Scientist: The target is a vascular plant 7,8-dihydroneopterin aldolase: MSDPNGDKLILRGMIFHGYHGVYDEEKKLGQKFLVDADVWTDLSKACNSDNIEDSISYGAIYRIVKAVVEGPPFSLLEAVAASIAKGVFERFPSATSIRVRVGKPHVAVKGSVDYLGVEIFRRNPSSNKEI

The starting nanobody is: EVQLVESGGGLVQPGGSLRLSCAASGFDFLIAWFSWVRQAPGKGLEWVATISAFGGREYYVDSVKGRFTISRDNAKKSLYLQMNSLRAEDTAVYYCARVKLGTSYYFSELEYDHRGQGTLVTVSS

This is the structural model for those sequences.
Amino acid sequence: MSDPNGDKLILRGMIFHGYHGVYDEEKKLGQKFLVDADVWTDLSKACNSDNIEDSISYGAIYRIVKAVVEGPPFSLLEAVAASIAKGVFERFPSATSIRVRVGKPHVAVKGSVDYLGVEIFRRNPSSNKEI
Amino acid sequence: EVQLVESGGGLVQPGGSLRLSCAASGFDFLIAWFSWVRQAPGKGLEWVATISAFGGREYYVDSVKGRFTISRDNAKKSLYLQMNSLRAEDTAVYYCARVKLGTSYYFSELEYDHRGQGTLVTVSS
């Protein structure tokens, strides 16, 4: 679990059309997926310098999420979320951890639900720091 | 300008090996999905293999599983296809292609927004 007091970037409400899922309807018709991400990184330098190069670009994180969700499909939301985390750490070694939530905001399963999703937390594997 | 340039094709005997390369430029390589597709003489395009954005997930048509390996080097912005145990039916022009996002759940029906000019692989005695 991340330190709730640690510096982070916040992206909320990213929506894309994708074909993830195990059911034939999901594979053929696709659906909207909602993604939220929190990316922990040391922001102290950017806070002082006011220089975008001392931070992580929101646009770059958005494009990573887009590439995964709009890419060829995964069976599980867990895999979608893990692929997003991998992409952020590959692009931004300075990111220390990420929380990714991936959901289907208007899916009908047996019974009626407003939202189904997963949320994962991952530390950057290139970090040698212990929690 | 988006460019994909294939190389490494040639003439090889059945059972032999070749390694194809694809150099990419003019776009964000890391977030792109890539395929190798091929066209045998007088035939349509056939999907061969796909590699995910960032790497880590690789998909193959059944006829090449266990013989071909797709890979990418994100630092060099290069895509590769290692082809082992080549057969006469592998003779084709091979293209690397960038996957158009949001197009299909079936790999054999993926659409591509760019592909290279191709490299010829000939497998014969």

How does it sit?

Colleague: Its CDR1 and CDR2 loops lie mainly against target helices, while CDR3 covers the loop around target P72. Numbering is sequential along each chain. All structures and outcomes here are computed predictions, with nothing measured experimentally.

Scientist: In the binder, take L to Y at position 30, F to Y at 54, V to L at 99 and Y to L at 105. The originals touch target E90/R91, I64/V68/G87, P72 and Y19/K27/P73, respectively.

Colleague: This candidate is predicted to destabilize the complex greatly. No reliable pose emerges, so no single mutation can be blamed.

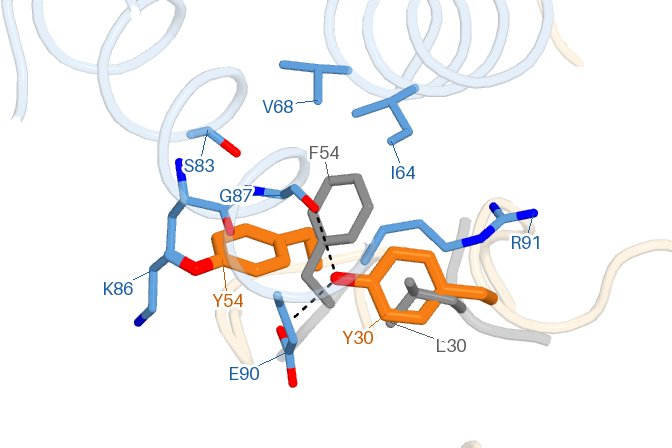
F to Y at 54 and L to Y at 30 near target I64, V68 and R91, with old side chains gray, new ones orange and target residues blue. These views use one predicted model apiece and draw its polar contacts as dashes; some don't hold up in repeat predictions, and the text doesn't count them.

Scientist: What about F to L at 34, S to D at 52, T to S at 103 and S to G at 108, all without steady target contacts?

Colleague: Predicted binding is about the same, so the starting design stays. The replacements also lack steady contacts, and gains and losses elsewhere may cancel.

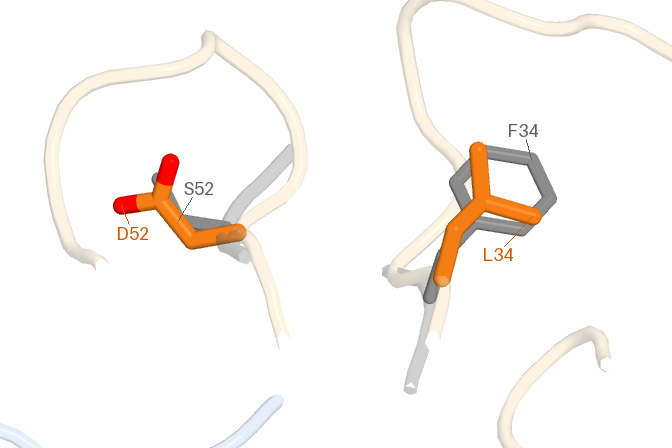
S to D at 52 and F to L at 34, with no target residue close enough to draw.

Scientist: Try I to L at 31, S to P at 104, Y to W at 106 and F to I at 107. I31 touches target I64 and F107 target P72, while S104 and Y106 graze target P73 and K28, respectively.

Colleague: This outperforms the start in silico, and all four carry forward. L31 meets target R63, I64 and A67, P104 target Y19, and W106 target K27, while I107 only grazes target P72. Together, the broader packing may outweigh losses that include binder W33's hydrogen bond.

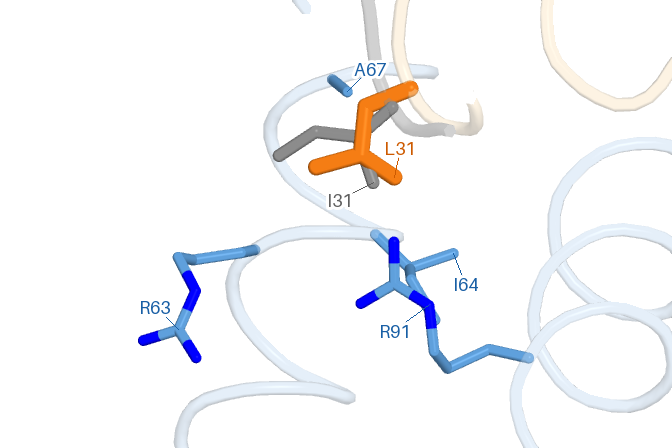
I to L at 31 beside target R63, I64 and A67.

Scientist: And L to F at 30, where leucine rests against target E90 and R91?

Colleague: Expected affinity hardly changes, so leucine stays. F30 adds target I64 and G87, perhaps offset by losses such as binder N74's hydrogen bond to target E90.

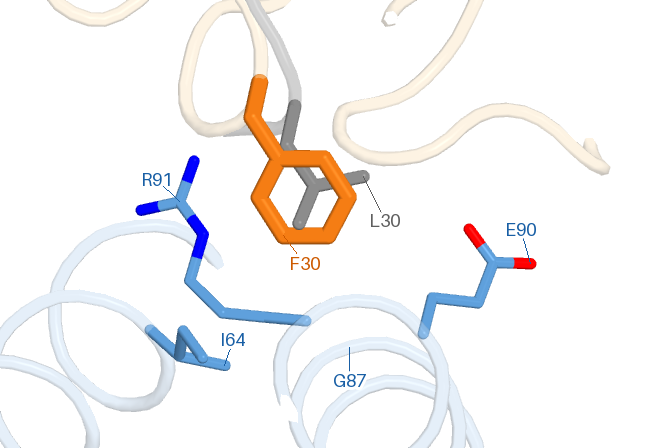
L to F at 30 among target I64, G87, E90 and R91.

Scientist: Consider F to Y at 54 and P to T at 104. F54 contacts target I64, V68, S83, K86 and G87; P104 contacts target Y19.

Colleague: The pair is predicted to weaken binding sharply and yields no dependable pose. A hydroxyl may suit F54's largely nonpolar site poorly, but losing proline could also matter.

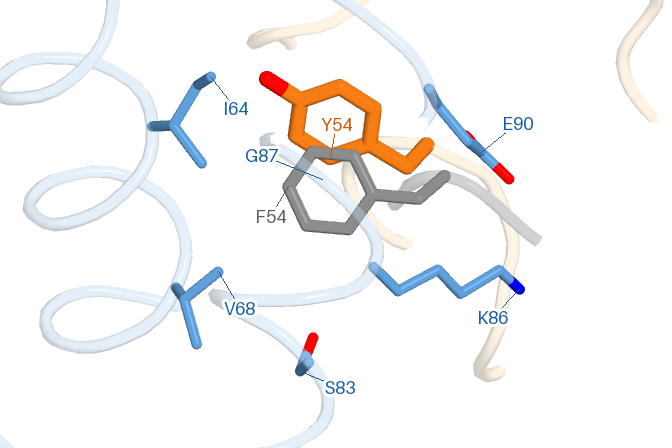
F to Y at 54 near target I64, V68 and G87.

Scientist: What of F to W at that same position 54, with L to Y at 31, where leucine touches target R63, I64 and A67?

Colleague: It underperforms badly in silico, and its placement is uncertain. The larger rings might crowd the target helices.

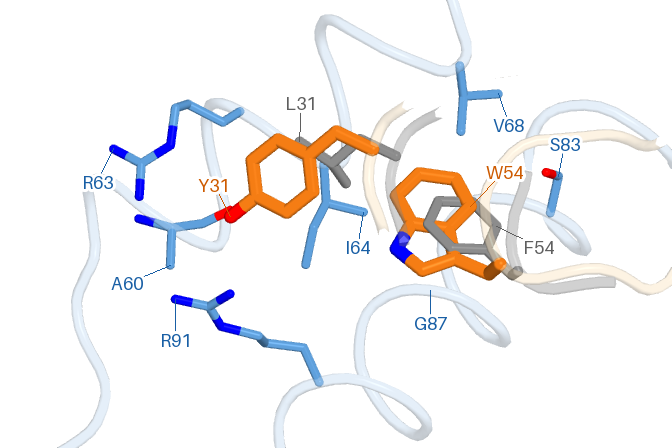
F to W at 54 and L to Y at 31 near target R63, I64 and V68.

Scientist: Now L to Y at 30 and S to P at 108? L30 touches target E90 and R91; S108 has no steady partner.

Colleague: These are predicted to stabilize the complex, and both are kept. Y30 lies against target I64, G87 and R91, hydrogen bonding to the backbones of the latter two. P108 makes no steady contact but might stiffen CDR3, so either mutation could contribute.

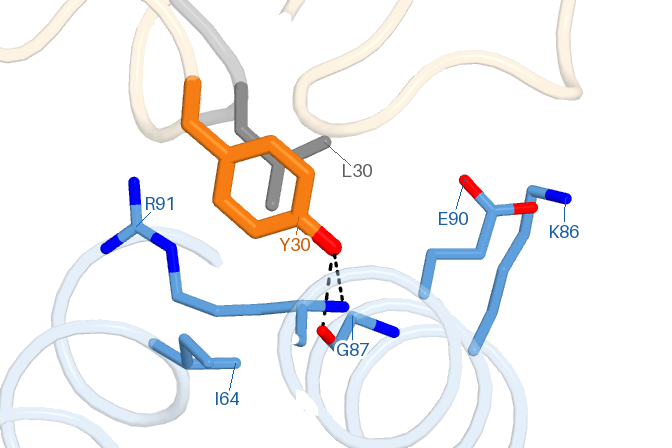
L to Y at 30 beside target I64, G87 and R91.

Scientist: Take D to E at 28, G to L at 55, Y to L at 105 and W to V at 106. D28 forms a salt bridge with target R91, G55 grazes target K86, Y105 grazes target P72/P73, and W106 contacts target K27 and P73 through S75.

Colleague: It roughly ties the best design so far in silico and is not adopted. E28 pairs with target R63, and L55 meets target F74, S83 and K86. However, V106 retains only target P73 and binder Y30 loses its hydrogen bonds, plausibly an even trade.

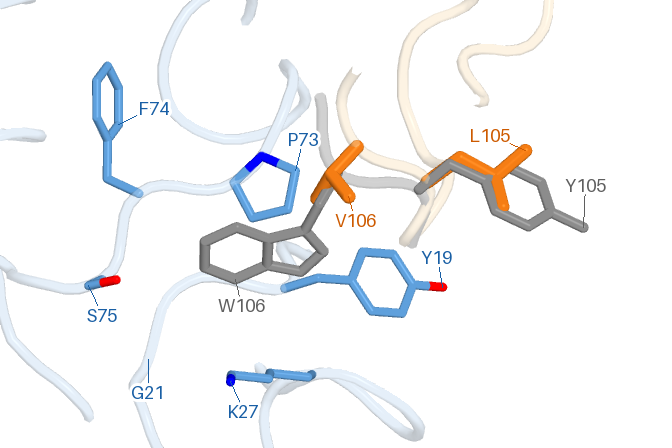
W to V at 106 and Y to L at 105 near target K27, P73 and F74.

Scientist: How about Y to D at 59 and L to Y at 110? Y59 brushes target F74, and L110 rests on target P72.

Colleague: Expect greatly reduced affinity. Y110 still touches target P72, but D59 has no steady contact, and binder D28's salt bridge and Y30's hold on target G87 disappear. The interface may have shifted.

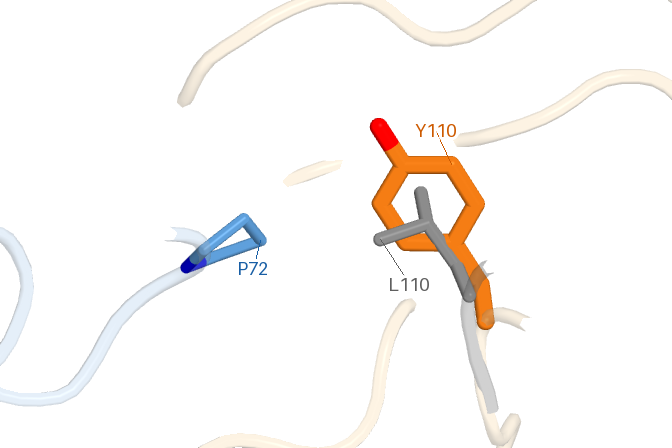
L to Y at 110 beside target P72.

Scientist: And F to M at 34, a position without steady target contact?

Colleague: That is predicted to strengthen binding and carries forward. M34 has no steady contact either. Binder W106 gains target P72, while binder D28's salt bridge and Y30's contacts with target G87 are lost. The contacts don't explain the gain.

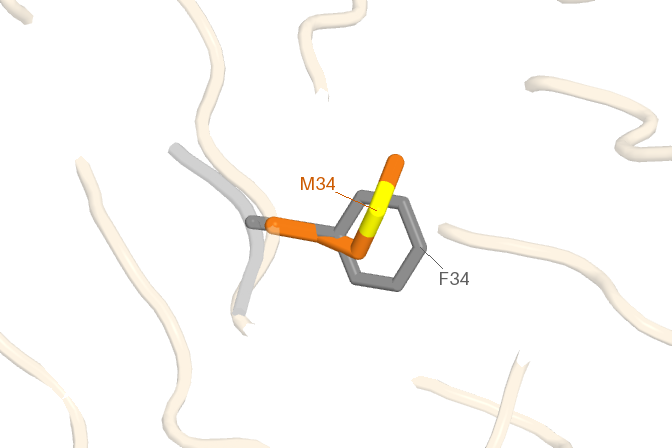
F to M at 34, with no target residue near enough to show.

Scientist: Try L to V at 31, A to V at 53, and L to F at both 101 and 110. The originals touch target R63/I64/A67, E90 faintly, E70 and P72, respectively.

Colleague: The complex is predicted to be strongly destabilized. Without a trustworthy pose, the cause remains unclear.

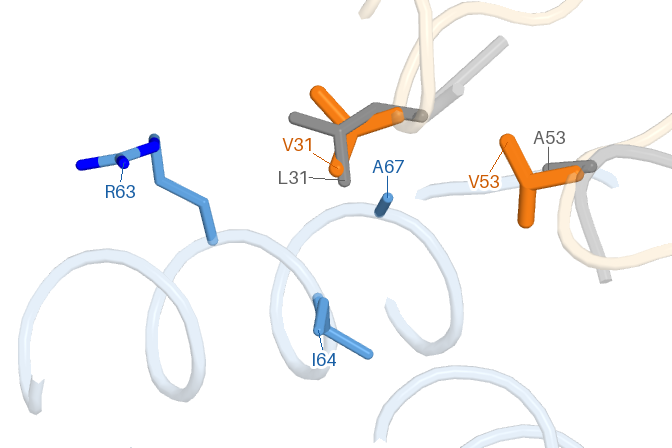
L to V at 31 and A to V at 53, with target R63, I64 and A67.

Scientist: What about Y to Q at 30, where tyrosine now lies against target I64 and R91?

Colleague: Predicted binding weakens greatly. Q30 keeps only target R91, and binder F54 loses target V68. Polar glutamine probably covers this nonpolar surface poorly.

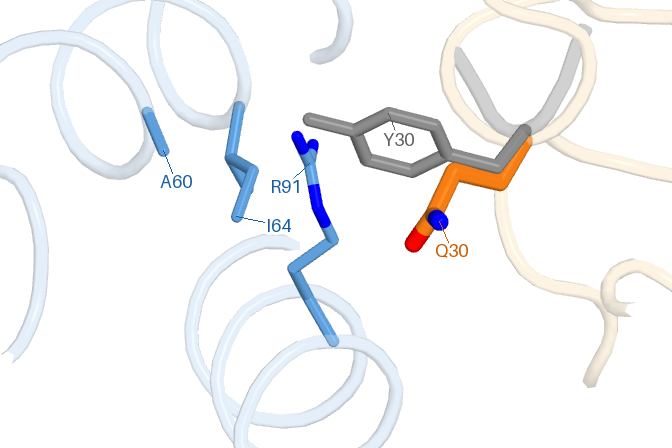
Y to Q at 30 near target A60, I64 and R91.

Scientist: And P to D at 104, where proline sits against target Y19?

Colleague: It underperforms by a wide margin in silico. D104 merely grazes target Y19, K27 and K28, suggesting that a negative charge near those lysines cannot replace proline's packing.

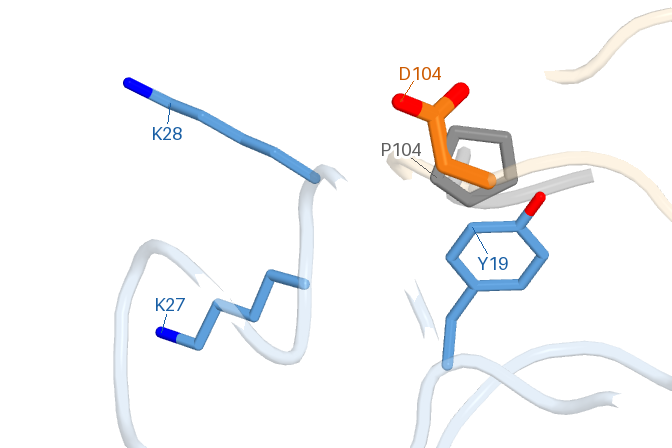
P to D at 104 near target Y19, K27 and K28.

Scientist: How does P to M at 104 fare at that contact with target Y19?

Colleague: It is expected to reduce affinity sharply. M104 touches target Y19 and K28, so contact alone seems insufficient. Proline's constrained backbone may matter.

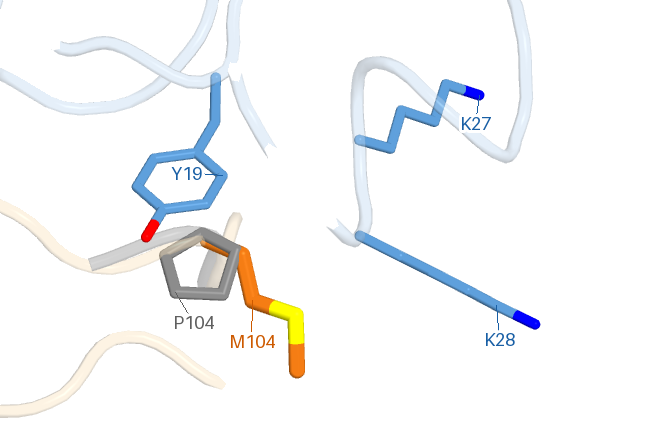
P to M at 104 beside target Y19, K27 and K28.

Scientist: Take A to S at 53 with P to S at 104. Alanine skims target E90, and proline meets target Y19.

Colleague: This candidate underperforms in silico. S53 has no steady contact, while S104 keeps target Y19. A looser loop could be responsible, though neither mutation is isolated.

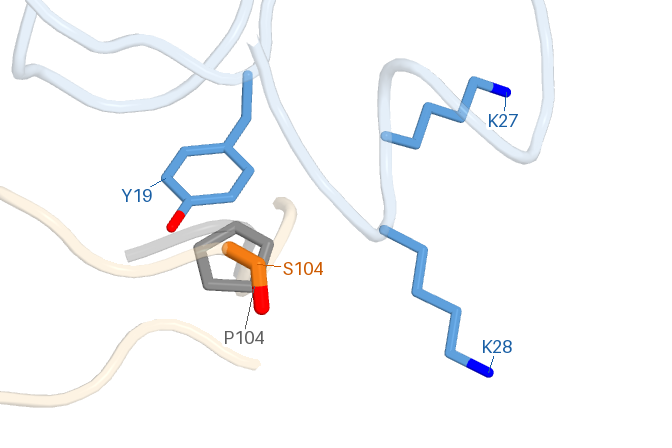
P to S at 104 with target Y19, K27 and K28.

Scientist: And P to V at 104, again replacing the ring against target Y19?

Colleague: Binding is predicted to weaken greatly. V104 makes no steady contact and binder W106 loses target P72, consistent with proline shaping the loop.

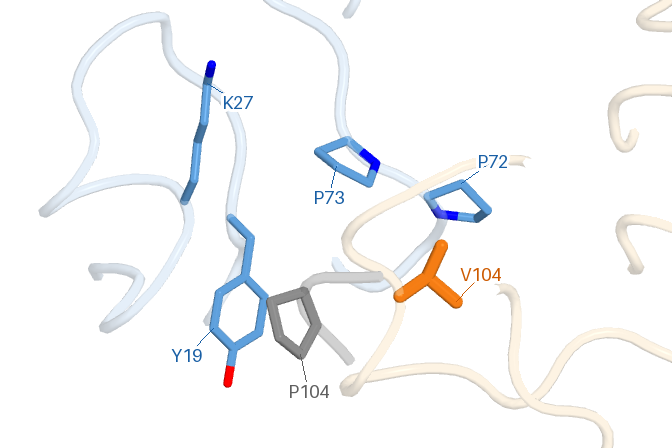
P to V at 104 near target Y19, K27, P72 and P73.

Scientist: Which design is best overall?

Colleague: The one carrying Y30, L31, M34, P104, W106, I107 and P108. It far outperforms the start in silico, with a confidently predicted interface: EVQLVESGGGLVQPGGSLRLSCAASGFDFYLAWMSWVRQAPGKGLEWVATISAFGGREYYVDSVKGRFTISRDNAKKSLYLQMNSLRAEDTAVYYCARVKLGTPYWIPELEYDHRGQGTLVTVSS

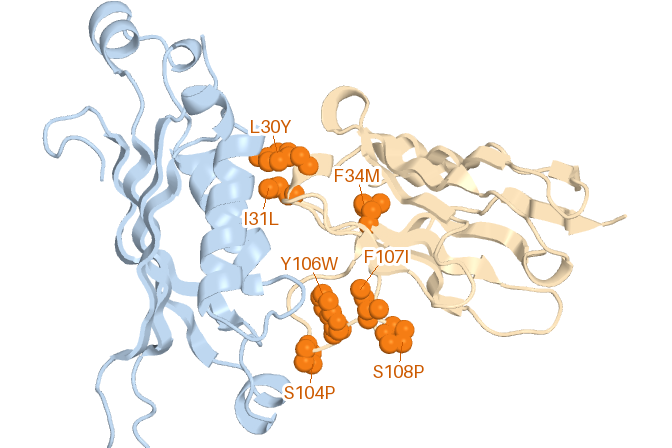
The final complex, with the target pale blue, the binder pale orange and side chains that differ from the start as orange spheres.

Scientist: So what does this target want from a binder?

Colleague: The predictions favor nonpolar packing on two patches. Around target I64, they favor binder L31, F54 and a large, mostly nonpolar residue at 30, with tyrosine in the best design. On the other patch, binder W33, W106 and L110 surround target P72, and proline is preferred at 104, against target Y19. Binder G55 and G102 add backbone hydrogen bonds to target E90 and E70, and methionine at 34 seems to help indirectly.

The predictions argue against glutamine at 30 and against replacing P104. Larger rings at 54 and aromatics at 110 also look risky, although those appear only alongside other mutations.